Designing a minibinder for a Chromatiaceae HTH cro/C1-type protein

The target is an HTH cro/C1-type domain-containing protein from Chromatiaceae.

Target sequence: MSIDLEAIAKAIEADAGEPTPGLRESLAEMAADERSRTHTPEQIALREARAVLGLSQPAFARLIDTPVGTVRDWEQGRFPPPGSALLVARIAREHPEVLRPFLAEGEIGGHS

Starting binder sequence: SMIELHLELYDNEPNPEVEDYFDEAFRMFGRQYPDKAKESMAKFREIGEQNPKYRDAVEFALSVFEEVLQ

Predicted complex (target, then binder):
């Protein structure tokens, strides 16, 4: 299912009660992606690791006992991730089966 | 509402682009409308307390608003 950026913008403006200047431009820049920012190897490794595991940011944060805002800061390049997070990222890419039992601790897909 | 749309899209499947889009959108909302952002945070907290299936979506949104409103 494709993402409708106009639907996002309209929902934000509905809650604001007015137009939100700059919002559509910022979302369009993110969609263009290649021009908005340069990613470091560490940022890429974290995004790829949780993509391999099929995890949202909050779910990945719980896997490594870390606040979700901290994980987002690492992925946005605001702070470098620690070596322990990078180790988990390597394990996810090279041996995802090692991490799968830890995902089951907070199992989501059991019933309904 | 932005709360309802976020909950709907976040639950279908993990998608870094959706997370990136809502990160930016919620940041702009919180920067421009801090009082309304505080009201939205209260609504998100209530939803998360009553609906465990929305835990991830709620935690994501709250973390963005908390950072912006600091």
């Amino acid at each position: 299912m494709s993402i409708d950026l106009e639907a996002i913008a309209k929902a934000i403006e509905a809650d604001a009660g007015e137009p939100t200047p700059g919002l559509r431009e910022s979302l369009a820049e993110m969609a263009a992606d290649e021009r908005s920012r340069t990613h470091t190897p560490e940022q890429i490794a974290l995004r790829e690791a949780r993509a391999v595991l099929g995890l949202s940011q909050p779910a990945f944060a719980r896997l490594i006992d870390t606040p979700v805002g901290t994980v987002r800061d690492w992925e946005q390049g605001r702070f470098p991730p620690p070596g322990s997070a990078l180790l988990v990222a390597r394990i996810a890419r090279e041996h995802p089966e090692v991490l799968r039992p830890f995902l089951a601790e907070g199992e989501i897909g059991g019933h309904s | 509402s932005m709360i309802e749309l976020h909950l709907e899209l976040y639950d279908n499947e993990p998608n870094p682009e959706v997370e990136d889009y809502f990160d930016e959108a919620f940041r702009m909302f919180g920067r421009q409308y801090p009082d309304k952002a505080k009201e939205s945070m209260a609504k998100f907290r209530e939803i998360g307390e009553q609906n465990p299936k929305y835990r991830d979506a709620v935690e994501f949104a709250l973390s963005v608003f908390e950072e912006v409103l600091q």

All structures and effects on binding described here are computed predictions, not laboratory measurements.

1. Pro16Trp replaces a proline early in the binder's second helix that only grazes the target's Arg47 and Arg50. Introduce it and you get no real shift in predicted binding. The tryptophan rests on Arg47, apparently to little profit, and the starting design remains the incumbent.

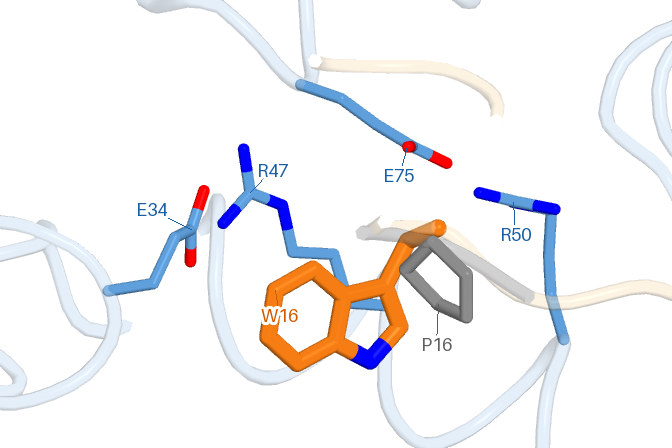
Pro16Trp, with the old side chain in gray, the new one in orange, and target residues, including Arg47 and Arg50, in blue. Each close-up shows one of several predicted models, with close polar atoms joined by dashes; the description keeps to bonds found in a majority of the models.

2. This round combines Glu13Asn, Asn15Pro and Pro16Trp. Loop residue Glu13 has no steady partner, Asn15 at the start of helix 2 brushes the target's Ile3, and Pro16 grazes the arginines. In a word, the prediction is better, and all three replacements enter the incumbent. Asn13 now meets the target's Ile3, Pro15 meets Ser56, and Trp16 lies across Arg50, Ala51, Gly54 and Leu55. Proline often suits the start of a helix, but I can't apportion the credit, beyond noting that tryptophan alone was not enough.

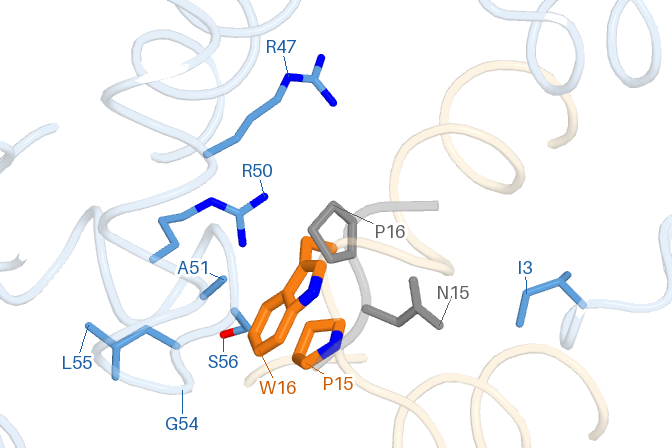
Pro16Trp and Asn15Pro, with target residues including Ile3, Arg50, Ala51, Gly54, Leu55 and Ser56.

3. Glu24Val removes a helix 2 glutamate that hydrogen-bonds to the target's Ser26 and leans on Met30. The computed call on binding is favorable, and Val24 is carried forward. It gives up the hydrogen bond but still touches both residues and adds the target's Leu27. A compact hydrophobic group probably suits this largely greasy patch better than a carboxylate, which is costly to strip of water.

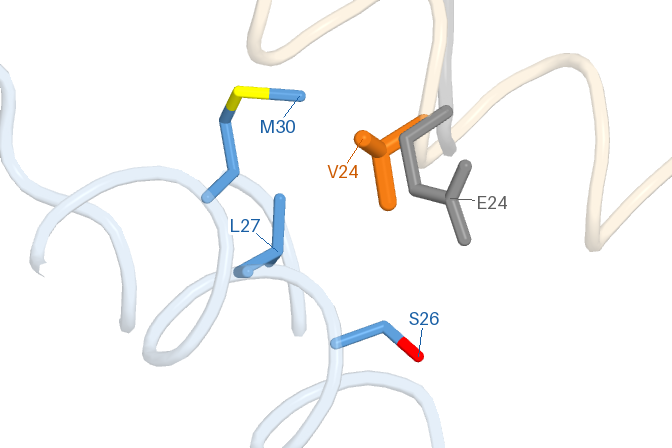
Glu24Val beside the target's Ser26, Leu27 and Met30.

4. Tyr33Thr shortens a residue in the loop after helix 2, where tyrosine lies against the target's Ala16 and Glu18 and hydrogen-bonds to Glu18 and Thr20. Relative to the incumbent, the predicted interaction is much weaker, so Tyr33 stays. The variant cannot be placed on the target with confidence, leaving no contacts to interpret. Threonine has a hydroxyl too, but presumably lacks the reach and the flat packing surface of the ring.

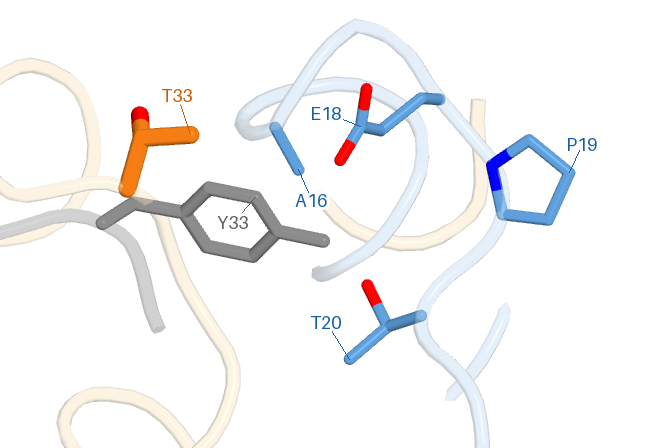
Tyr33Thr laid onto the earlier design's pose, with the target's Ala16, Glu18, Pro19 and Thr20.

5. Asp20Pro changes a helix 2 aspartate that touches the target's Met30 and forms a salt bridge with Arg47, while sitting close to the like charge of Glu34. The outcome is a predicted gain in binding, and Pro20 joins the incumbent. Its ring packs against Met30 and Glu34. Relieving the repulsion and offering a nonpolar surface may outweigh both the lost salt bridge and proline's usual cost within a helix.

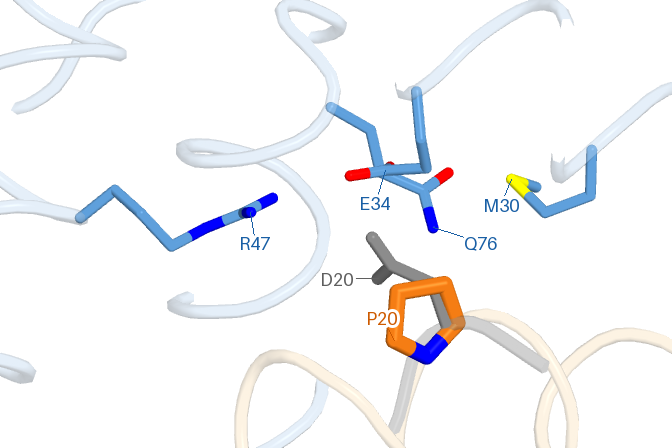
Asp20Pro among the target's Met30, Glu34 and Arg47.

6. Glu17Lys reverses the charge of a helix 2 residue that makes only glancing contact with the target's Ile3. Modelled binding is severely impaired, and the incumbent keeps Glu17. The lysine packs on Ile3 and hydrogen-bonds to the backbone of the target's Met1, while the binder's Asn13 loses Ile3. That small exchange doesn't explain so large a drop.

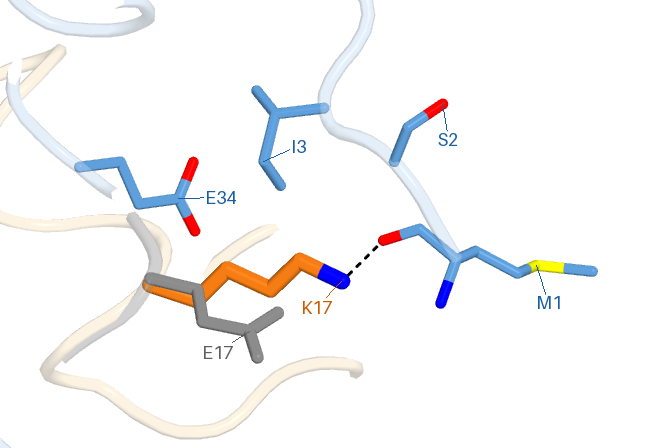
Glu17Lys, with the old binder laid onto the new pose, near the target's Met1, Ser2 and Ile3.

7. Met2Tyr alters the start of helix 1, where methionine lies on the target's Ala11, Ile12 and Asp15 and makes a backbone hydrogen bond to Asp15. Put in the tyrosine and predicted binding hardly moves, so Met2 stays. The ring covers the same residues without that bond. Elsewhere the binder's Lys36 gains a hydrogen bond to the Asp15 backbone, while its Leu5 and Phe26 lose some packing. Either large side chain seems able to cover this patch.

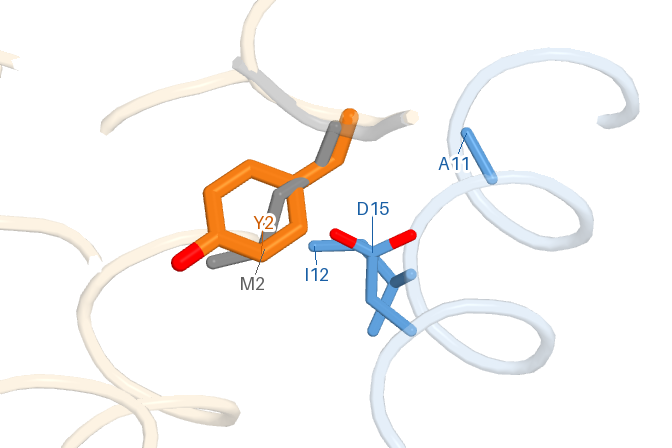
Met2Tyr against the target's Ala11, Ile12 and Asp15.

8. Tyr21Trp enlarges a helix 2 aromatic nestled among the target's Ile3, Leu5, Leu27, Met30 and Ala31. My one-word summary of the prediction is worse, and Tyr21 is retained. Tryptophan keeps those partners and adds the target's Ile8 and Glu34, but the binder's Pro20 loses its own contact with Glu34. I suspect the larger ring fits less comfortably, since touching more residues need not mean packing well.

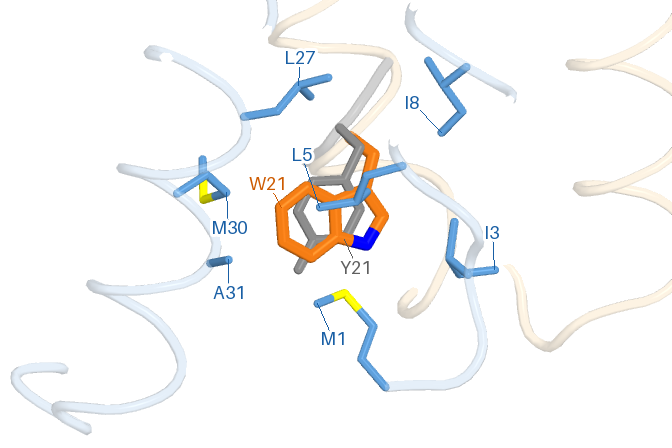
Tyr21Trp among target residues including Ile3, Leu5, Ile8, Leu27, Met30 and Ala31.

9. Ala25Glu puts a longer, charged side chain on helix 2, where alanine sits against the target's Ile12. The computed verdict on binding is strongly unfavorable, and the incumbent stands. Glu25 lies against the target's Ile8 and Ile12, while the binder's Leu9, Asn13 and Pro20 lose their contacts with Ile8, Ile3 and Met30, respectively. The likely trouble is a carboxylate pushed into a tight hydrophobic space, disturbing the packing around it.

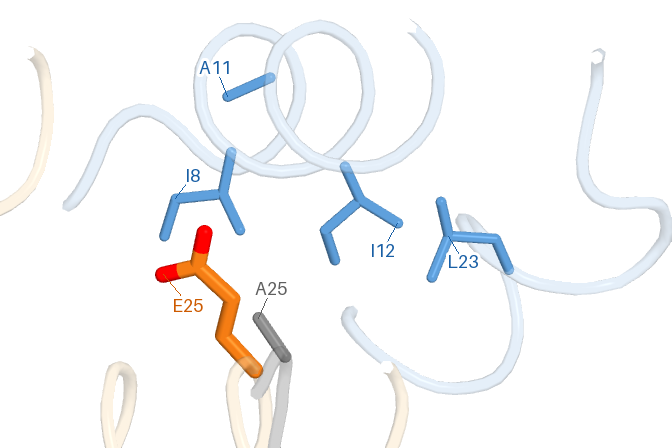
Ala25Glu with the target's Ile8, Ala11, Ile12 and Leu23.

10. Leu9Pro, Glu19Gln and Phe29Leu arrive together. Leu9 in helix 1 touches the target's Ile8. In helix 2, Glu19 forms a salt bridge with the target's Arg50 and a hydrogen bond to the Gln57 backbone, and Phe29 covers Ile12, Asp15 and Ala16. Against the incumbent, the modelled interaction is far weaker, and none is kept. No reliable docking arrangement emerges. Proline could disrupt helix 1, glutamine lacks the charge, and leucine offers less surface, but this round can't separate those effects.

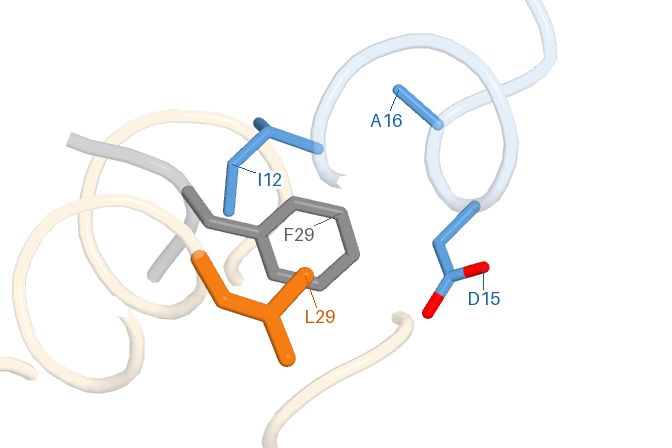
Phe29Leu laid onto the earlier design's pose, with the target's Ile12, Asp15 and Ala16.

11. This round makes Tyr21Ile, Asp56Lys and Glu59His. Tyr21 occupies the hydrophobic site described in round 8. On helix 4, Asp56 and Glu59 both form salt bridges with the target's Arg62, with Asp56 also hydrogen-bonding to Ser56 and Glu59 touching Pro58. The result is a large predicted loss of binding, and the set is dropped. Ile21 picks up the target's Ile8 but misses Leu27 and Ala31, Lys56 only skims Gly54 and Ser56, and His59 rests on Pro58, Ala59 and Ile108. Both bridges to Arg62 are gone. Poorer packing and lost charge pairing are each plausible causes, but neither is isolated.

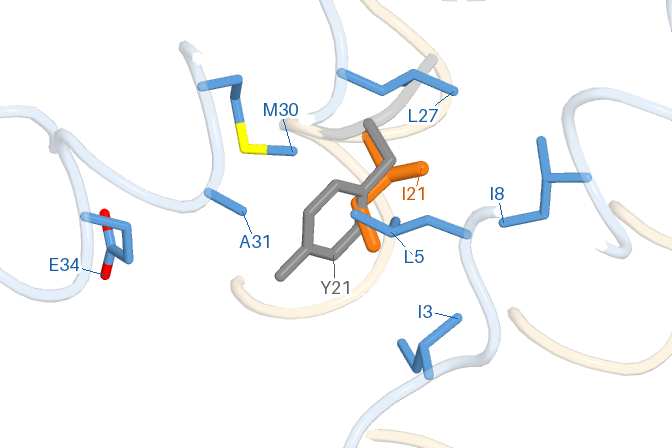
Tyr21Ile among target residues including Ile3, Leu5, Ile8, Leu27, Met30 and Ala31.

12. Glu19Gln now comes alone, changing the helix 2 residue that pairs with the target's Arg50 and binds the Gln57 backbone. Predicted binding is badly impaired, so Glu19 stays. Glutamine makes only fleeting contact with the target's Arg50, Gln57 and Glu75, and the binder's Trp16 also slips off Arg50. Because the two side chains are nearly the same shape, I infer that the charge is what matters. This replacement could by itself account for a large drop in round 10, though that doesn't clear the other two.

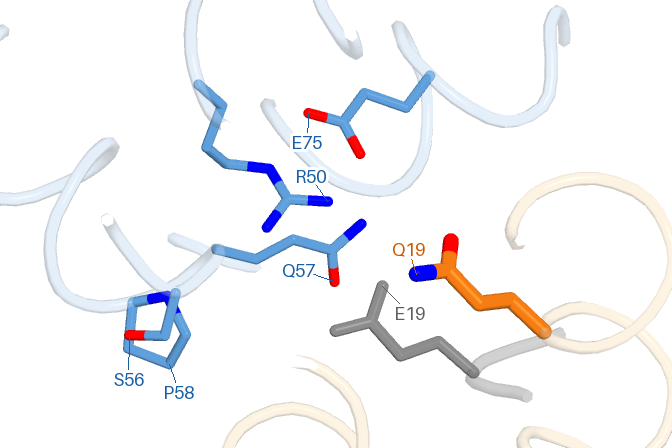
Glu19Gln near the target's Arg50, Gln57 and Glu75.

13. Trp16Ile trims the ring near the start of helix 2, which in the incumbent covers the target's Arg47, Arg50, Ala51 and Gly54. Make this replacement and you get essentially the same computed binding, so Trp16 remains. Isoleucine touches only the arginines, suggesting that the ring's wider coverage contributes little.

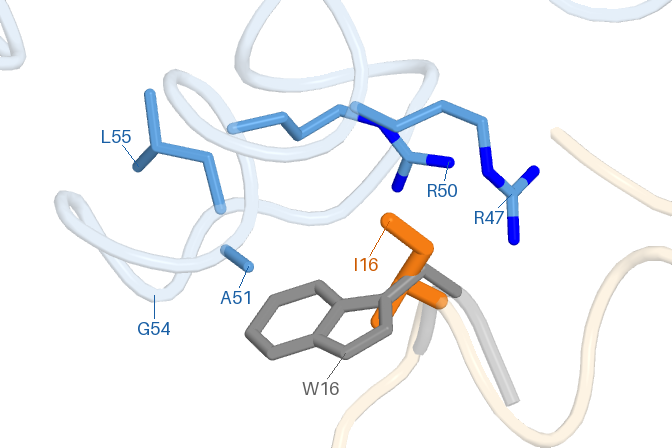
Trp16Ile with the target's Arg47, Arg50, Ala51, Gly54 and Leu55.

14. Tyr21Glu puts an acid in place of the helix 2 ring that sits among the target's Ile3, Leu5, Leu27, Met30 and Ala31. Summed up, the prediction is far worse, and the incumbent is unchanged. Glutamate touches the target's Ile3, Leu5, Ile8 and Met30 but, like isoleucine, misses Leu27 and Ala31. It probably both underfills the site and pays for burying a charge. Taken with the tryptophan result, tyrosine looks well matched in size and shape.

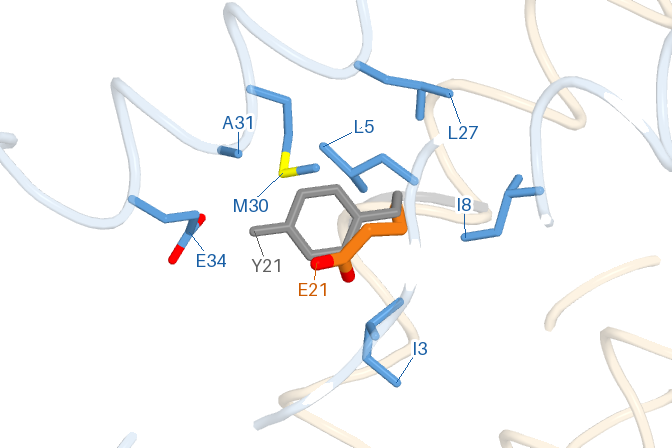
Tyr21Glu among target residues including Ile3, Leu5, Ile8, Leu27, Met30 and Ala31.

15. Trp16Glu places a negative charge on helix 2 where tryptophan lies over the target's Arg47, Arg50, Ala51 and Gly54. The modelled effect on binding is neutral, and Trp16 stays. Glutamate rests on Arg47 and Ala51 without forming a salt bridge. With such different side chains faring alike, this position looks permissive, and the gain in round 2 probably owes little to tryptophan specifically.

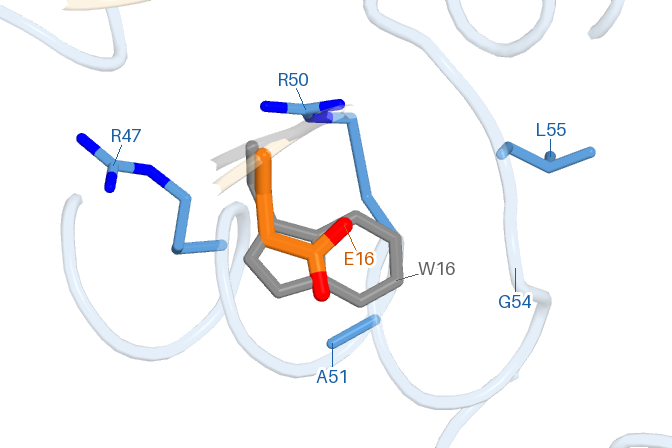
Trp16Glu with the target's Arg47, Arg50, Ala51, Gly54 and Leu55.

16. Val24Ala shrinks the helix 2 side chain that packs against the target's Ser26, Leu27 and Met30. Compared with the incumbent, the predicted interaction is much weaker, and Val24 is kept. Alanine scarcely reaches Leu27 and Met30, and the binder's Tyr21 and Asn13 lose Leu27 and Ile3, respectively. Read alongside round 3, this suggests that removing the charge is not enough, and that the site needs nonpolar bulk as well.

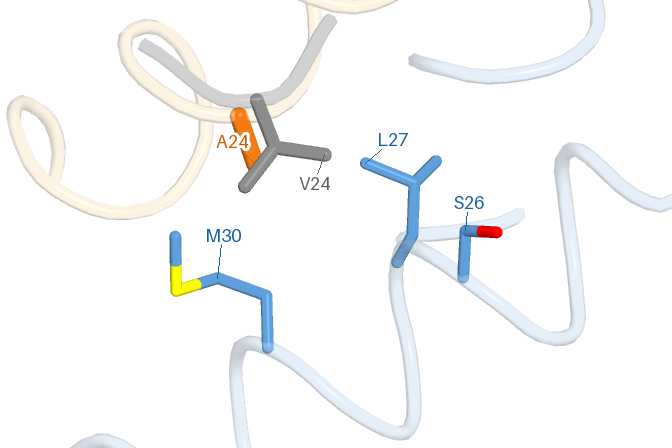
Val24Ala beside the target's Ser26, Leu27 and Met30.

The best design overall is the incumbent from round 5, carrying Glu13Asn, Asn15Pro, Pro16Trp, Asp20Pro and Glu24Val. Its predicted binding is far better than that of the starting design, and its interface is modelled with confidence.

Final binder sequence: SMIELHLELYDNNPPWEVEPYFDVAFRMFGRQYPDKAKESMAKFREIGEQNPKYRDAVEFALSVFEEVLQ

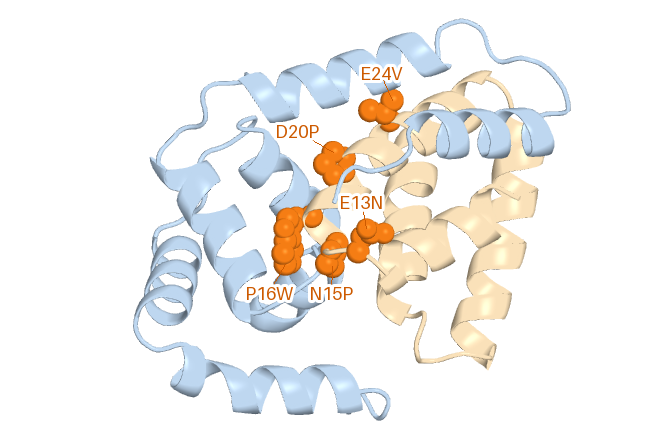
The final complex, with the target in pale blue, the binder in pale orange, and side chains that differ from the start as orange spheres.

The predictions favor a binder whose second helix fits closely against the target's hydrophobic surface around Ile3, Leu5, Ile8, Ile12, Leu27 and Met30. On the binder, that means tyrosine at 21, a valine-sized nonpolar group at 24, a small uncharged residue at 25, and proline over aspartate at 20. Two polar anchors flank this core: Glu19, whose charge pairs with the target's Arg50, and Tyr33, which reaches the target's Glu18 and Thr20. The binder's Asn13 and Pro15 are worth keeping together, while positions 2 and 16 tolerate the alternatives tried. Its Leu9, Phe29 and the Asp56 and Glu59 pair facing the target's Arg62 are sensible to retain, though they were changed only in combinations. The predictions argue against acids at 21, 24 or 25, a larger ring at 21, shrinking Val24 or Tyr33, neutralizing Glu19 and, for reasons the contacts leave unclear, lysine at 17.